Shaping a nanobody against the sulfurtransferase TusA

A cysteine in a loop, followed by a proline and a helix, is the most distinctive residue of this site on the sulfurtransferase TusA. The binder is a nanobody, with residues numbered sequentially along each chain. Every structure and binding outcome here is computed, and none is measured.

Target sequence: MSEAAKVPSVQLNTRGLRCPEPVMMLHQAIRKAKAGDIVEVLATDPSTSWDIPKFCMHLGHELLLKEESLDENSNTEYRYLVQKG

Starting binder: QVQLQESGGGLVQAGGSLRLSCTVSGRTSSDSATGWFRQAAGKGREFVAAMSRSTGRTYHTDSVKGRFTISKDSAKNTMYLQMNSLKPEDTAVYYCAHWEHSYSGGEGDFTYNWGQGTQVTVSS

In silico complex, binder last:
């Protein structure tokens, strides 16, 4: 299967929020989305690196991307693409 | 382990109200949320509303905004969903759900616990 361009239909900015807030926002966004839609999640809470993959497993969604990067202050930022199953 | 007990479902006419209860027992993390999902016949389980334990912030789906209110009574370890202005499309089995991040053995985990469900039927 070739990799297709992954274009999110919505972006959730959860920077500065801690567990459980990013997953709560993700639940809200997924409920609005149609199957196949992609939700982008931006986060700073390291717990999201466990929580979001597990969210996908528990709720039947697909994690297309999980990225880490550094912001301008050398703090870790996370970016996820979640496709509604 | 966390256990959830729902009550308060039933049959109600359109425009009516019901209050669902979810009693939470067992240890819970401050980094947790408790809330409600629903599943109509032939459909997947859908998010309705939830509350963060530590901040009390609430989230709900747009279709219930202004009609459903989530609240808690900490003394009774009970979460409530007040459902007003009910419509036939609100007919579903309503599940209480609790999810939390946890650390054990040097690895974080993320788990869901579900109640048994309570039927809400809204007749026209």
């Amino acid at each position: 299967m070739s990799e297709a361009a992954k274009v999110p239909s919505v972006q959730l900015n959860t920077r500065g929020l801690r567990c459980p807030e990013p997953v709560m926002m993700l639940h809200q966004a997924i409920r609005k989305a149609k199957a196949g839609d992609i939700v982008e999640v931006l986060a700073t809470d390291p717990s999201t690196s466990w929580d979001i993959p597990k969210f996908c497993m528990h709720l039947g969604h697909e994690l297309l991307l999980k990225e880490e990067s550094l912001d301008e202050n050398s703090n870790t930022e996370y970016r996820y693409l979640v496709q509604k199953g | 382990q966390v256990q959830l007990q729902e009550s308060g479902g039933g049959l109600v006419q359109a425009g009516g109200s019901l209050r669902l209860s979810c009693t939470v027992s067992g240890r819970t993390s401050s980094d947790s949320a408790t809330g409600w999902f629903r599943q109509a016949a032939g459909k997947g389980r859908e998010f309705v509303a939830a509350m963060s334990r530590s901040t009390g912030r609430t989230y709900h789906t747009d279709s219930v905004k202004g009609r459903f209110t989530i609240s808690k009574d900490s003394a009774k370890n009970t979460m409530y969903l007040q459902m007003n202005s009910l419509k036939p499309e609100d007919t579903a089995v309503y599940y209480c759900a609790h999810w939390e991040h946890s650390y054990s053995g040097g690895e974080g985990d993320f788990t869901y616990n579900w109640g048994q469900g309570t039927q809400v039927t809204v007749s026209s």

The first step, p.Asp109Phe, replaces a CDR3 aspartate that forms a salt bridge with the target's Lys54. In the computational screen, it is predicted to weaken binding and is set aside. The phenylalanine finds no lasting contact, so the charge pair seems to be lost without compensation.

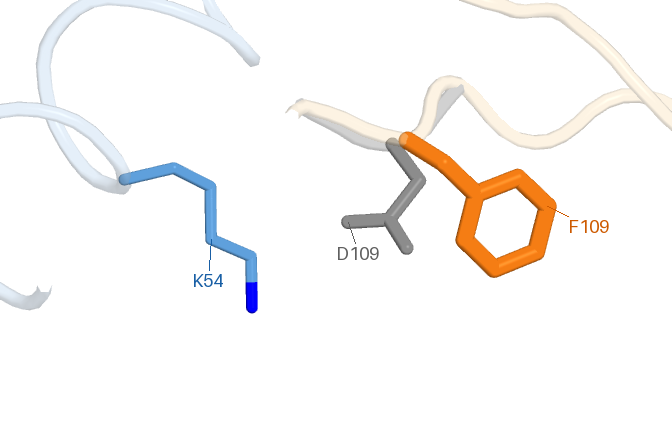
The p.Asp109Phe site with target Lys54, showing the old side chain in gray, the new in orange and the target in blue. Only one of the repeated predictions is pictured each time, with dashes for its possible hydrogen bonds; the text counts only contacts that most of the models share.

In CDR1, p.Ala33Trp enlarges a residue resting against the target's Pro20 and Met24. The variant's predicted affinity is much lower than that of the starting design. No reliable pose emerges, perhaps because an indole cannot fit where a methyl group sits.

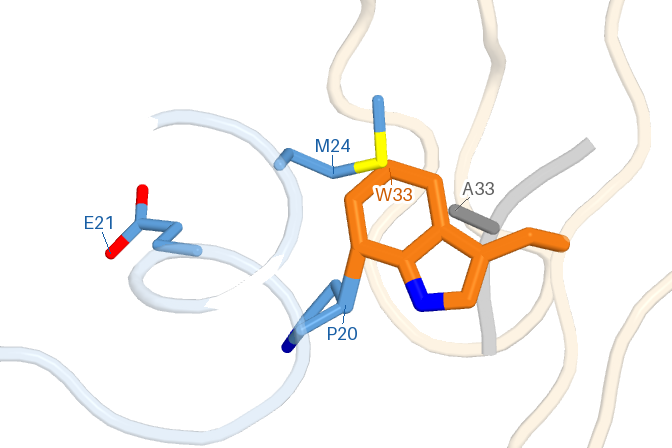
The p.Ala33Trp site with target Pro20, Glu21 and Met24.

Next door, p.Ser32Ile changes a serine that only grazes the target's Pro20. Carrying it, the nanobody is expected to bind far more weakly. The complex cannot be modelled with confidence, and so slight an original contact does not explain why.

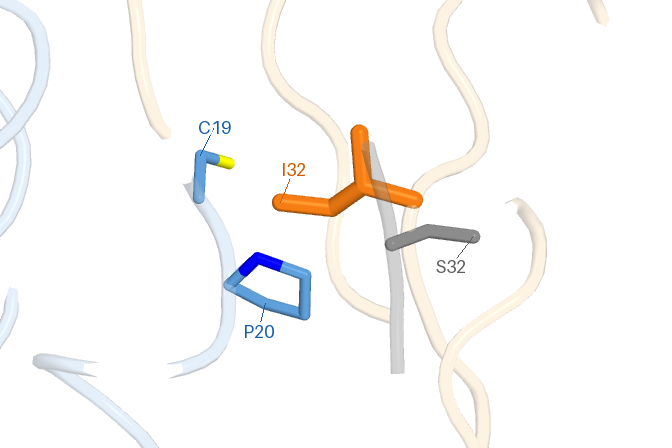
The p.Ser32Ile site with target Cys19 and Pro20.

The CDR3 pair p.Gly108Ser/p.Tyr112Leu alters a glycine brushing the target's Trp50 and a tyrosine that hydrogen-bonds to its His27 and lies against His27, His58 and Leu59. Predicted affinity comes out far behind the starting design. The serine meets Trp50, but the leucine loses His27, and the binder's Phe110 loses target Phe55 and its backbone hydrogen bond to His58. Either mutation could be responsible.

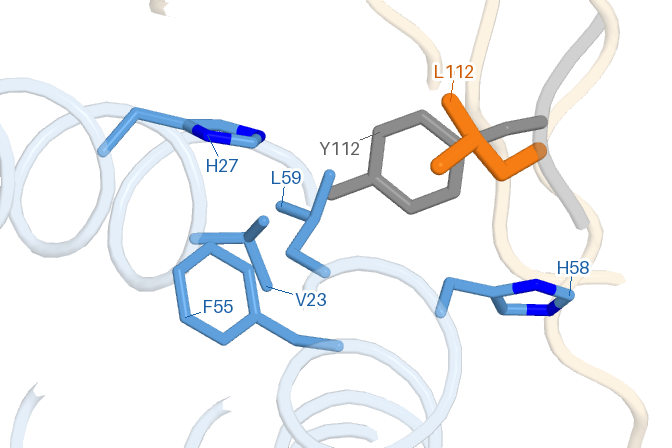
The p.Tyr112Leu site with target His27, His58 and Leu59.

The step p.Ser52Ala/p.Tyr112Leu combines the same leucine with a change in CDR2, where the serine touches the target's Pro20 and Met24 and hydrogen-bonds to Glu21. The screen predicts much weaker binding. Alanine keeps the packing without the hydrogen bond, leucine reaches only His58, and the binder's Phe110 suffers the same losses. This repetition casts suspicion on the leucine without isolating it.

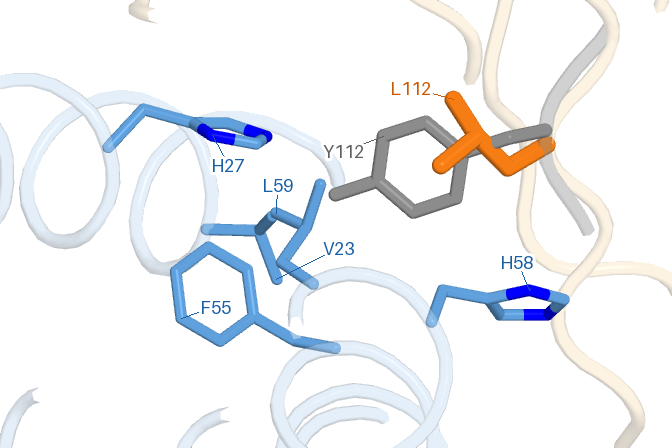
The p.Tyr112Leu site in this variant, with target His27, Phe55 and His58.

With p.Asp31Gly/p.Tyr59Arg, the binder gives up a CDR1 aspartate touching the target's Cys19 and a CDR2 tyrosine that hydrogen-bonds to Glu21 and covers Met24 and Met25. Modelled affinity is about the same, and the starting design is retained. Glycine barely reaches the target, while arginine keeps both methionines and hydrogen-bonds to Gln28. That gain may offset the loss of the bonds to Glu21 from both the tyrosine and the binder's Arg57.

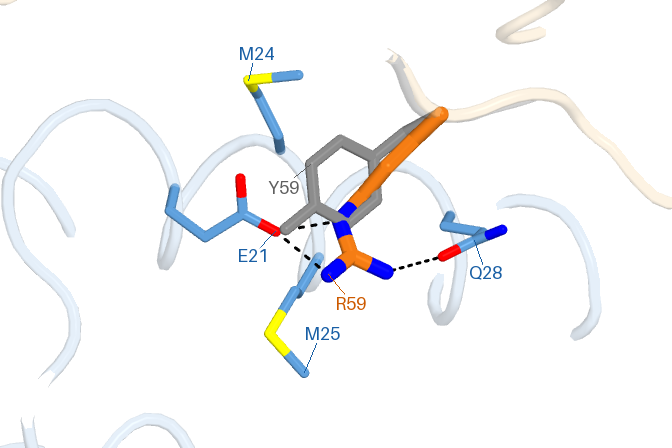
The p.Tyr59Arg site with target Glu21, Met24, Met25 and Gln28.

The pair p.Asp31Lys/p.Ser52Ala revisits the aspartate beside the target's Cys19 and the serine bonded to its Glu21. Carrying both, the nanobody is predicted to bind more strongly and becomes the best design so far. Lysine still touches Cys19, despite the like charge of target Arg18 nearby, and alanine keeps Pro20 and Met24. These contacts do not explain the gain, and neither mutation can be credited alone.

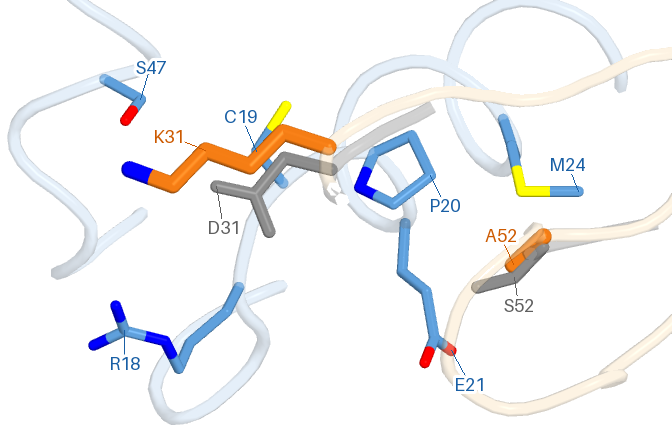
The p.Ser52Ala/p.Asp31Lys sites with target Arg18, Cys19, Pro20, Glu21 and Met24.

On this new background, p.Trp99Phe shrinks a CDR3 ring lying against the target's Val23, Met24 and His27. Predicted affinity comes out ahead, and the mutation is carried forward. Phenylalanine sits on Pro20 and Met24, while the binder's Phe110 exchanges target Phe55 for Pro20, which binder Ala33 and Ala52 release. The smaller ring may let CDR3 settle more closely around the proline.

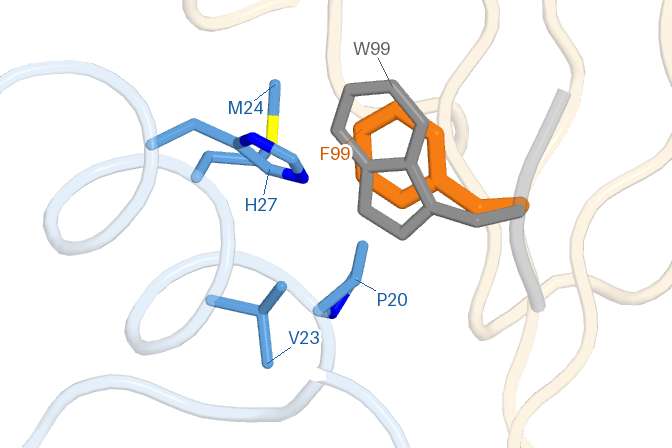
The p.Trp99Phe site with target Pro20, Val23, Met24 and His27.

The mutation p.Asp109Tyr again removes the partner of the target's Lys54. It is predicted to weaken binding and is dropped. Tyrosine merely skims target Asp51. As with phenylalanine, a neutral ring appears to be a poor substitute for a carboxylate facing a lysine.

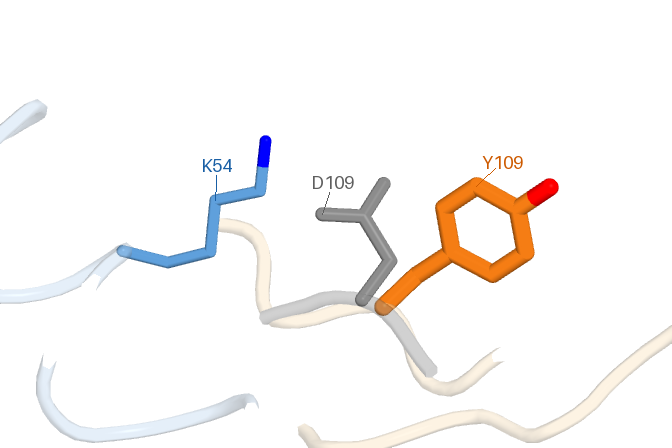
The p.Asp109Tyr site with target Lys54.

Next, p.Ala33Met lengthens the alanine, which now touches only the target's Met24. Computed affinity is much lower than that of the best design so far. There is no dependable pose, suggesting that this position lacks room for a flexible chain as well as for a rigid ring.

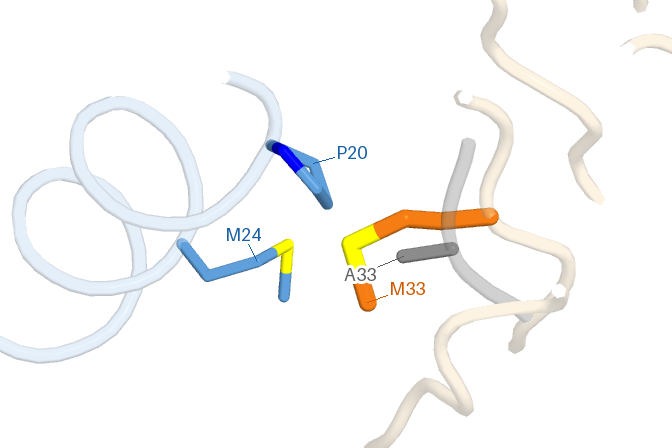
The p.Ala33Met site with target Pro20 and Met24.

In p.Tyr59Asp, the outgoing tyrosine hydrogen-bonds to the target's Glu21 and now spans Glu21, Met24, Met25 and Gln28. With this mutation, the nanobody is expected to be a far weaker binder. Aspartate retains only Met24. Unlike the long arginine, it probably cannot cover the methionines, and it brings negative charge near Glu21.

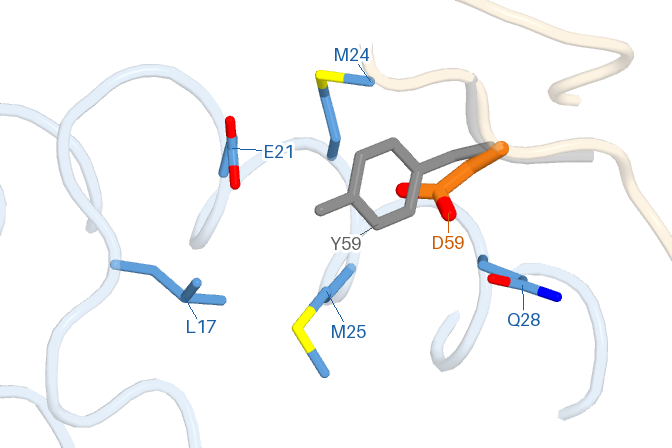
The p.Tyr59Asp site with target Glu21, Met24, Met25 and Gln28.

The step p.Met51Val/p.Phe110Asp changes a CDR2 methionine at the fringe of target Met24 and a CDR3 phenylalanine set against Pro20, Val23, Asp51 and Lys54, its backbone bonded to His58. Predicted affinity falls far behind the best design so far. Neither newcomer holds a contact, and the binder's Asp109 loses its salt bridge. A carboxylate near target Val23 and Asp51 is a plausible cause, though the valine may contribute.

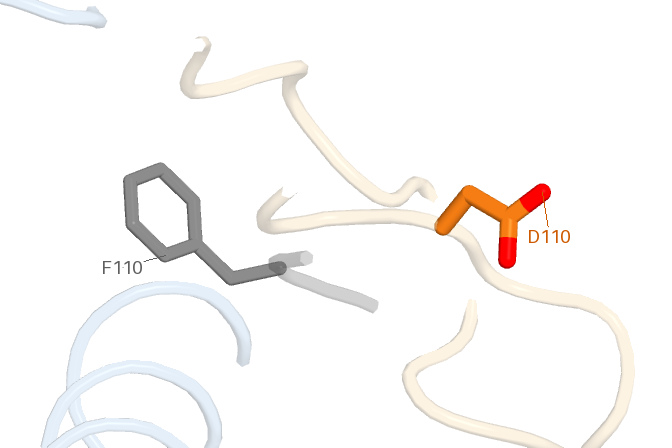
The p.Phe110Asp site, with the old binder laid onto the new pose and no target residue close enough to draw.

Two tyrosines change in p.Tyr59Leu/p.Tyr112His, the first hydrogen-bonded to the target's Glu21 and the second to its His27. The screen predicts a large loss of binding. No credible pose is found. Removing hydroxyls and shortening side chains in both patches may be too much, but their shares cannot be separated.

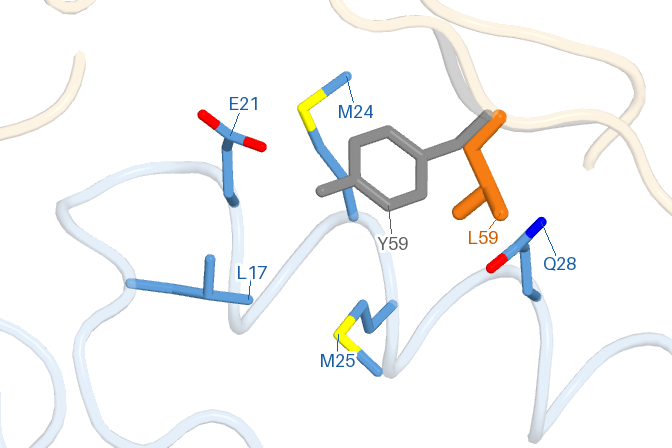
The p.Tyr59Leu site, with the variant laid onto the earlier design's pose, beside target Glu21, Met24, Met25 and Gln28.

In CDR2, p.Arg57Tyr replaces an arginine that lies along the target's Glu21 and forms a salt bridge with it. The variant's modelled affinity is much lower. Tyrosine makes only glancing contact with Glu21 and Met24, which suggests that the glutamate favors a positive partner here.

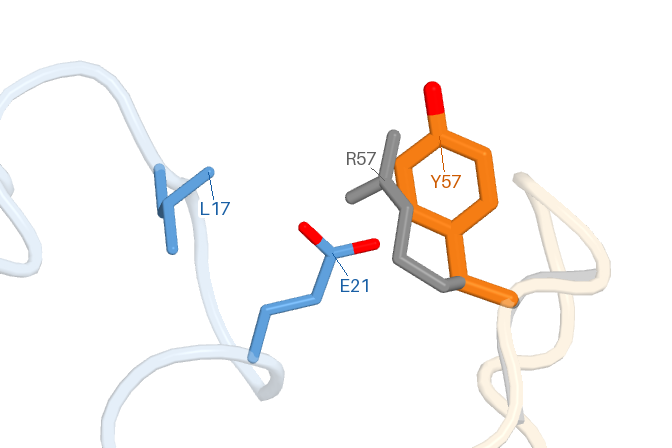
The p.Arg57Tyr site with target Leu17 and Glu21.

The mutation p.Phe110Trp enlarges the ring held among the target's Pro20, Val23, Asp51 and Lys54. Carrying it, the nanobody is predicted to bind far more weakly than the best design so far. Its placement becomes uncertain, possibly because the indole overfills this space.

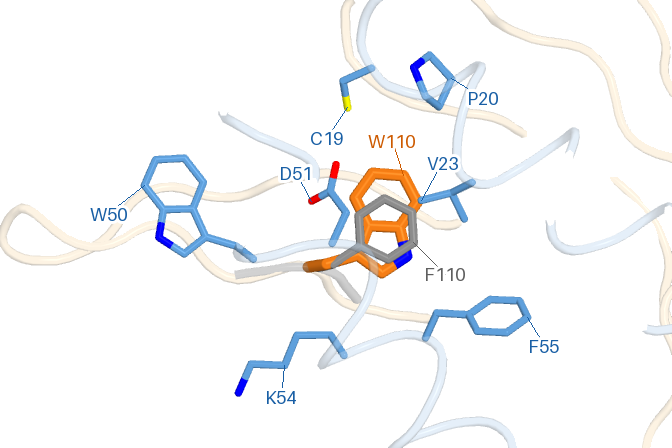
The p.Phe110Trp site with target Pro20, Val23, Asp51 and Lys54.

In CDR3, p.Tyr103Leu/p.Tyr112Trp alters one tyrosine resting on the target's Trp50 and another against His27, His58 and Leu59. Expected affinity comes out far behind. Without a trustworthy pose, lost aromatic packing at the first position and crowding at the second both remain possible explanations.

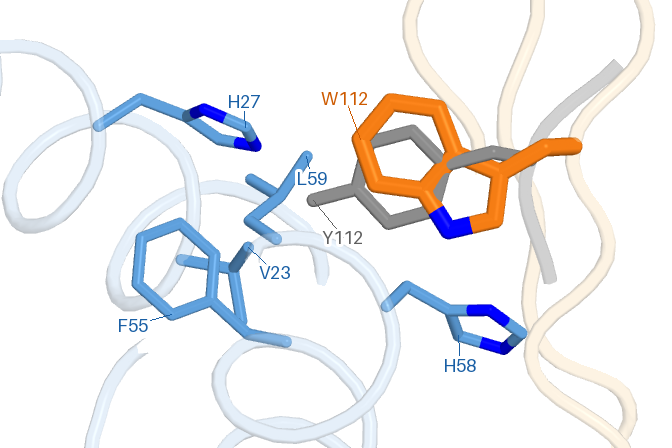
The p.Tyr112Trp site with target His27, His58 and Leu59.

With p.Phe110Val, a small branched side chain replaces the ring that reaches the target's Pro20 and Val23. It is predicted to weaken binding. Valine keeps Asp51, Lys54 and the backbone bond to His58, but misses Pro20 and Val23, and the binder's His101 loses target Ser47 and Trp50. Valine seems to fit the space without filling it.

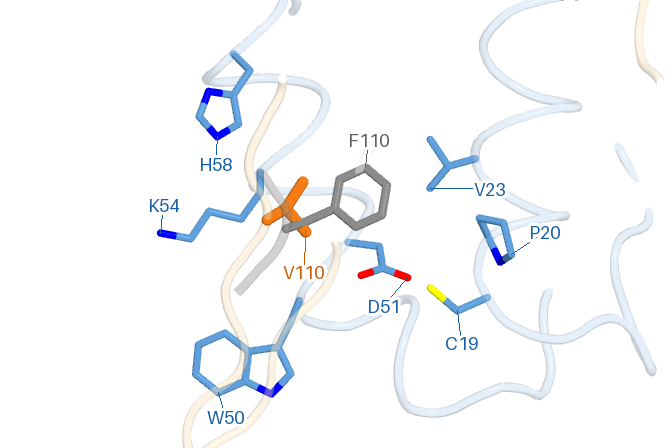
The p.Phe110Val site with target Pro20, Val23, Asp51, Lys54 and His58.

The mutation p.Phe110Gln puts an amide in place of the same ring, beside the target's Pro20 and Val23. Computed affinity is much lower than that of the best design so far. No convincing pose results. With the other replacements, this suggests a need for both nonpolar character and the size of phenylalanine.

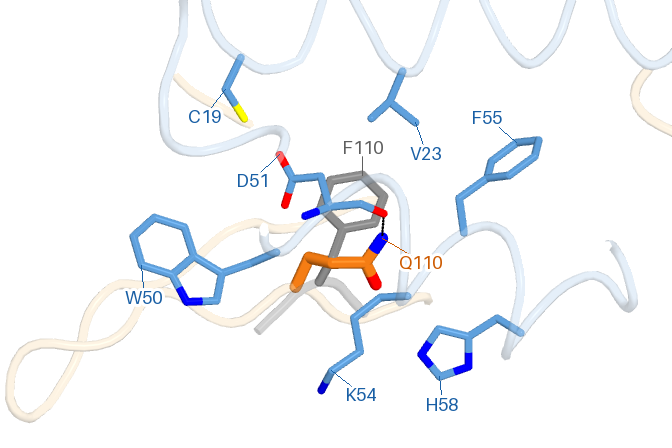
The p.Phe110Gln site with target Val23, Asp51, Lys54 and Phe55.

The best design overall carries p.Asp31Lys/p.Ser52Ala/p.Trp99Phe. Its interface is modelled with confidence, and it is predicted to bind much more strongly than the starting nanobody.

Final binder: QVQLQESGGGLVQAGGSLRLSCTVSGRTSSKSATGWFRQAAGKGREFVAAMARSTGRTYHTDSVKGRFTISKDSAKNTMYLQMNSLKPEDTAVYYCAHFEHSYSGGEGDFTYNWGQGTQVTVSS

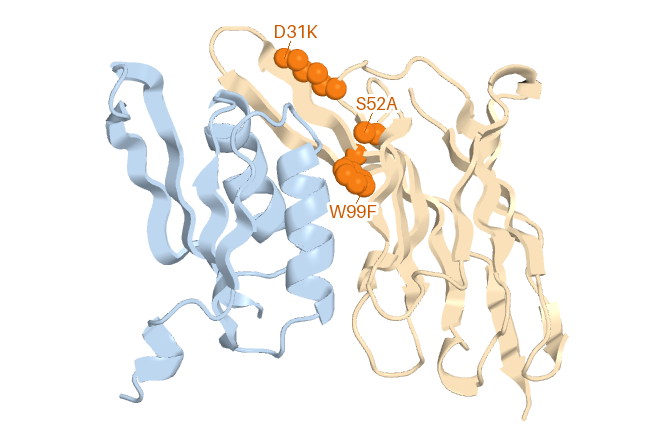
The whole final complex, with the target pale blue, the binder pale orange and the side chains that differ from the start as orange spheres.

The predictions favor a closely fitted nonpolar center over the target's Pro20, Val23 and Met24, with phenylalanines at binder positions 99 and 110 and alanine at 33. Around it, they favor complementary charges, with binder Arg57 facing target Glu21 and binder Asp109 facing Lys54. Binder position 59 suits a side chain that spans the target's methionines and can donate a hydrogen bond, as tyrosine does and arginine may. Tyrosine at binder position 112, against target His27, is best kept, as is Ser32, although the former is only ever replaced alongside another mutation. Lys31 and Ala52 are supported as a pair.

The predictions disfavor bulk at binder position 33, an acid at 59, neutral rings in place of the charges at 57 and 109, and larger, smaller or polar replacements for Phe110.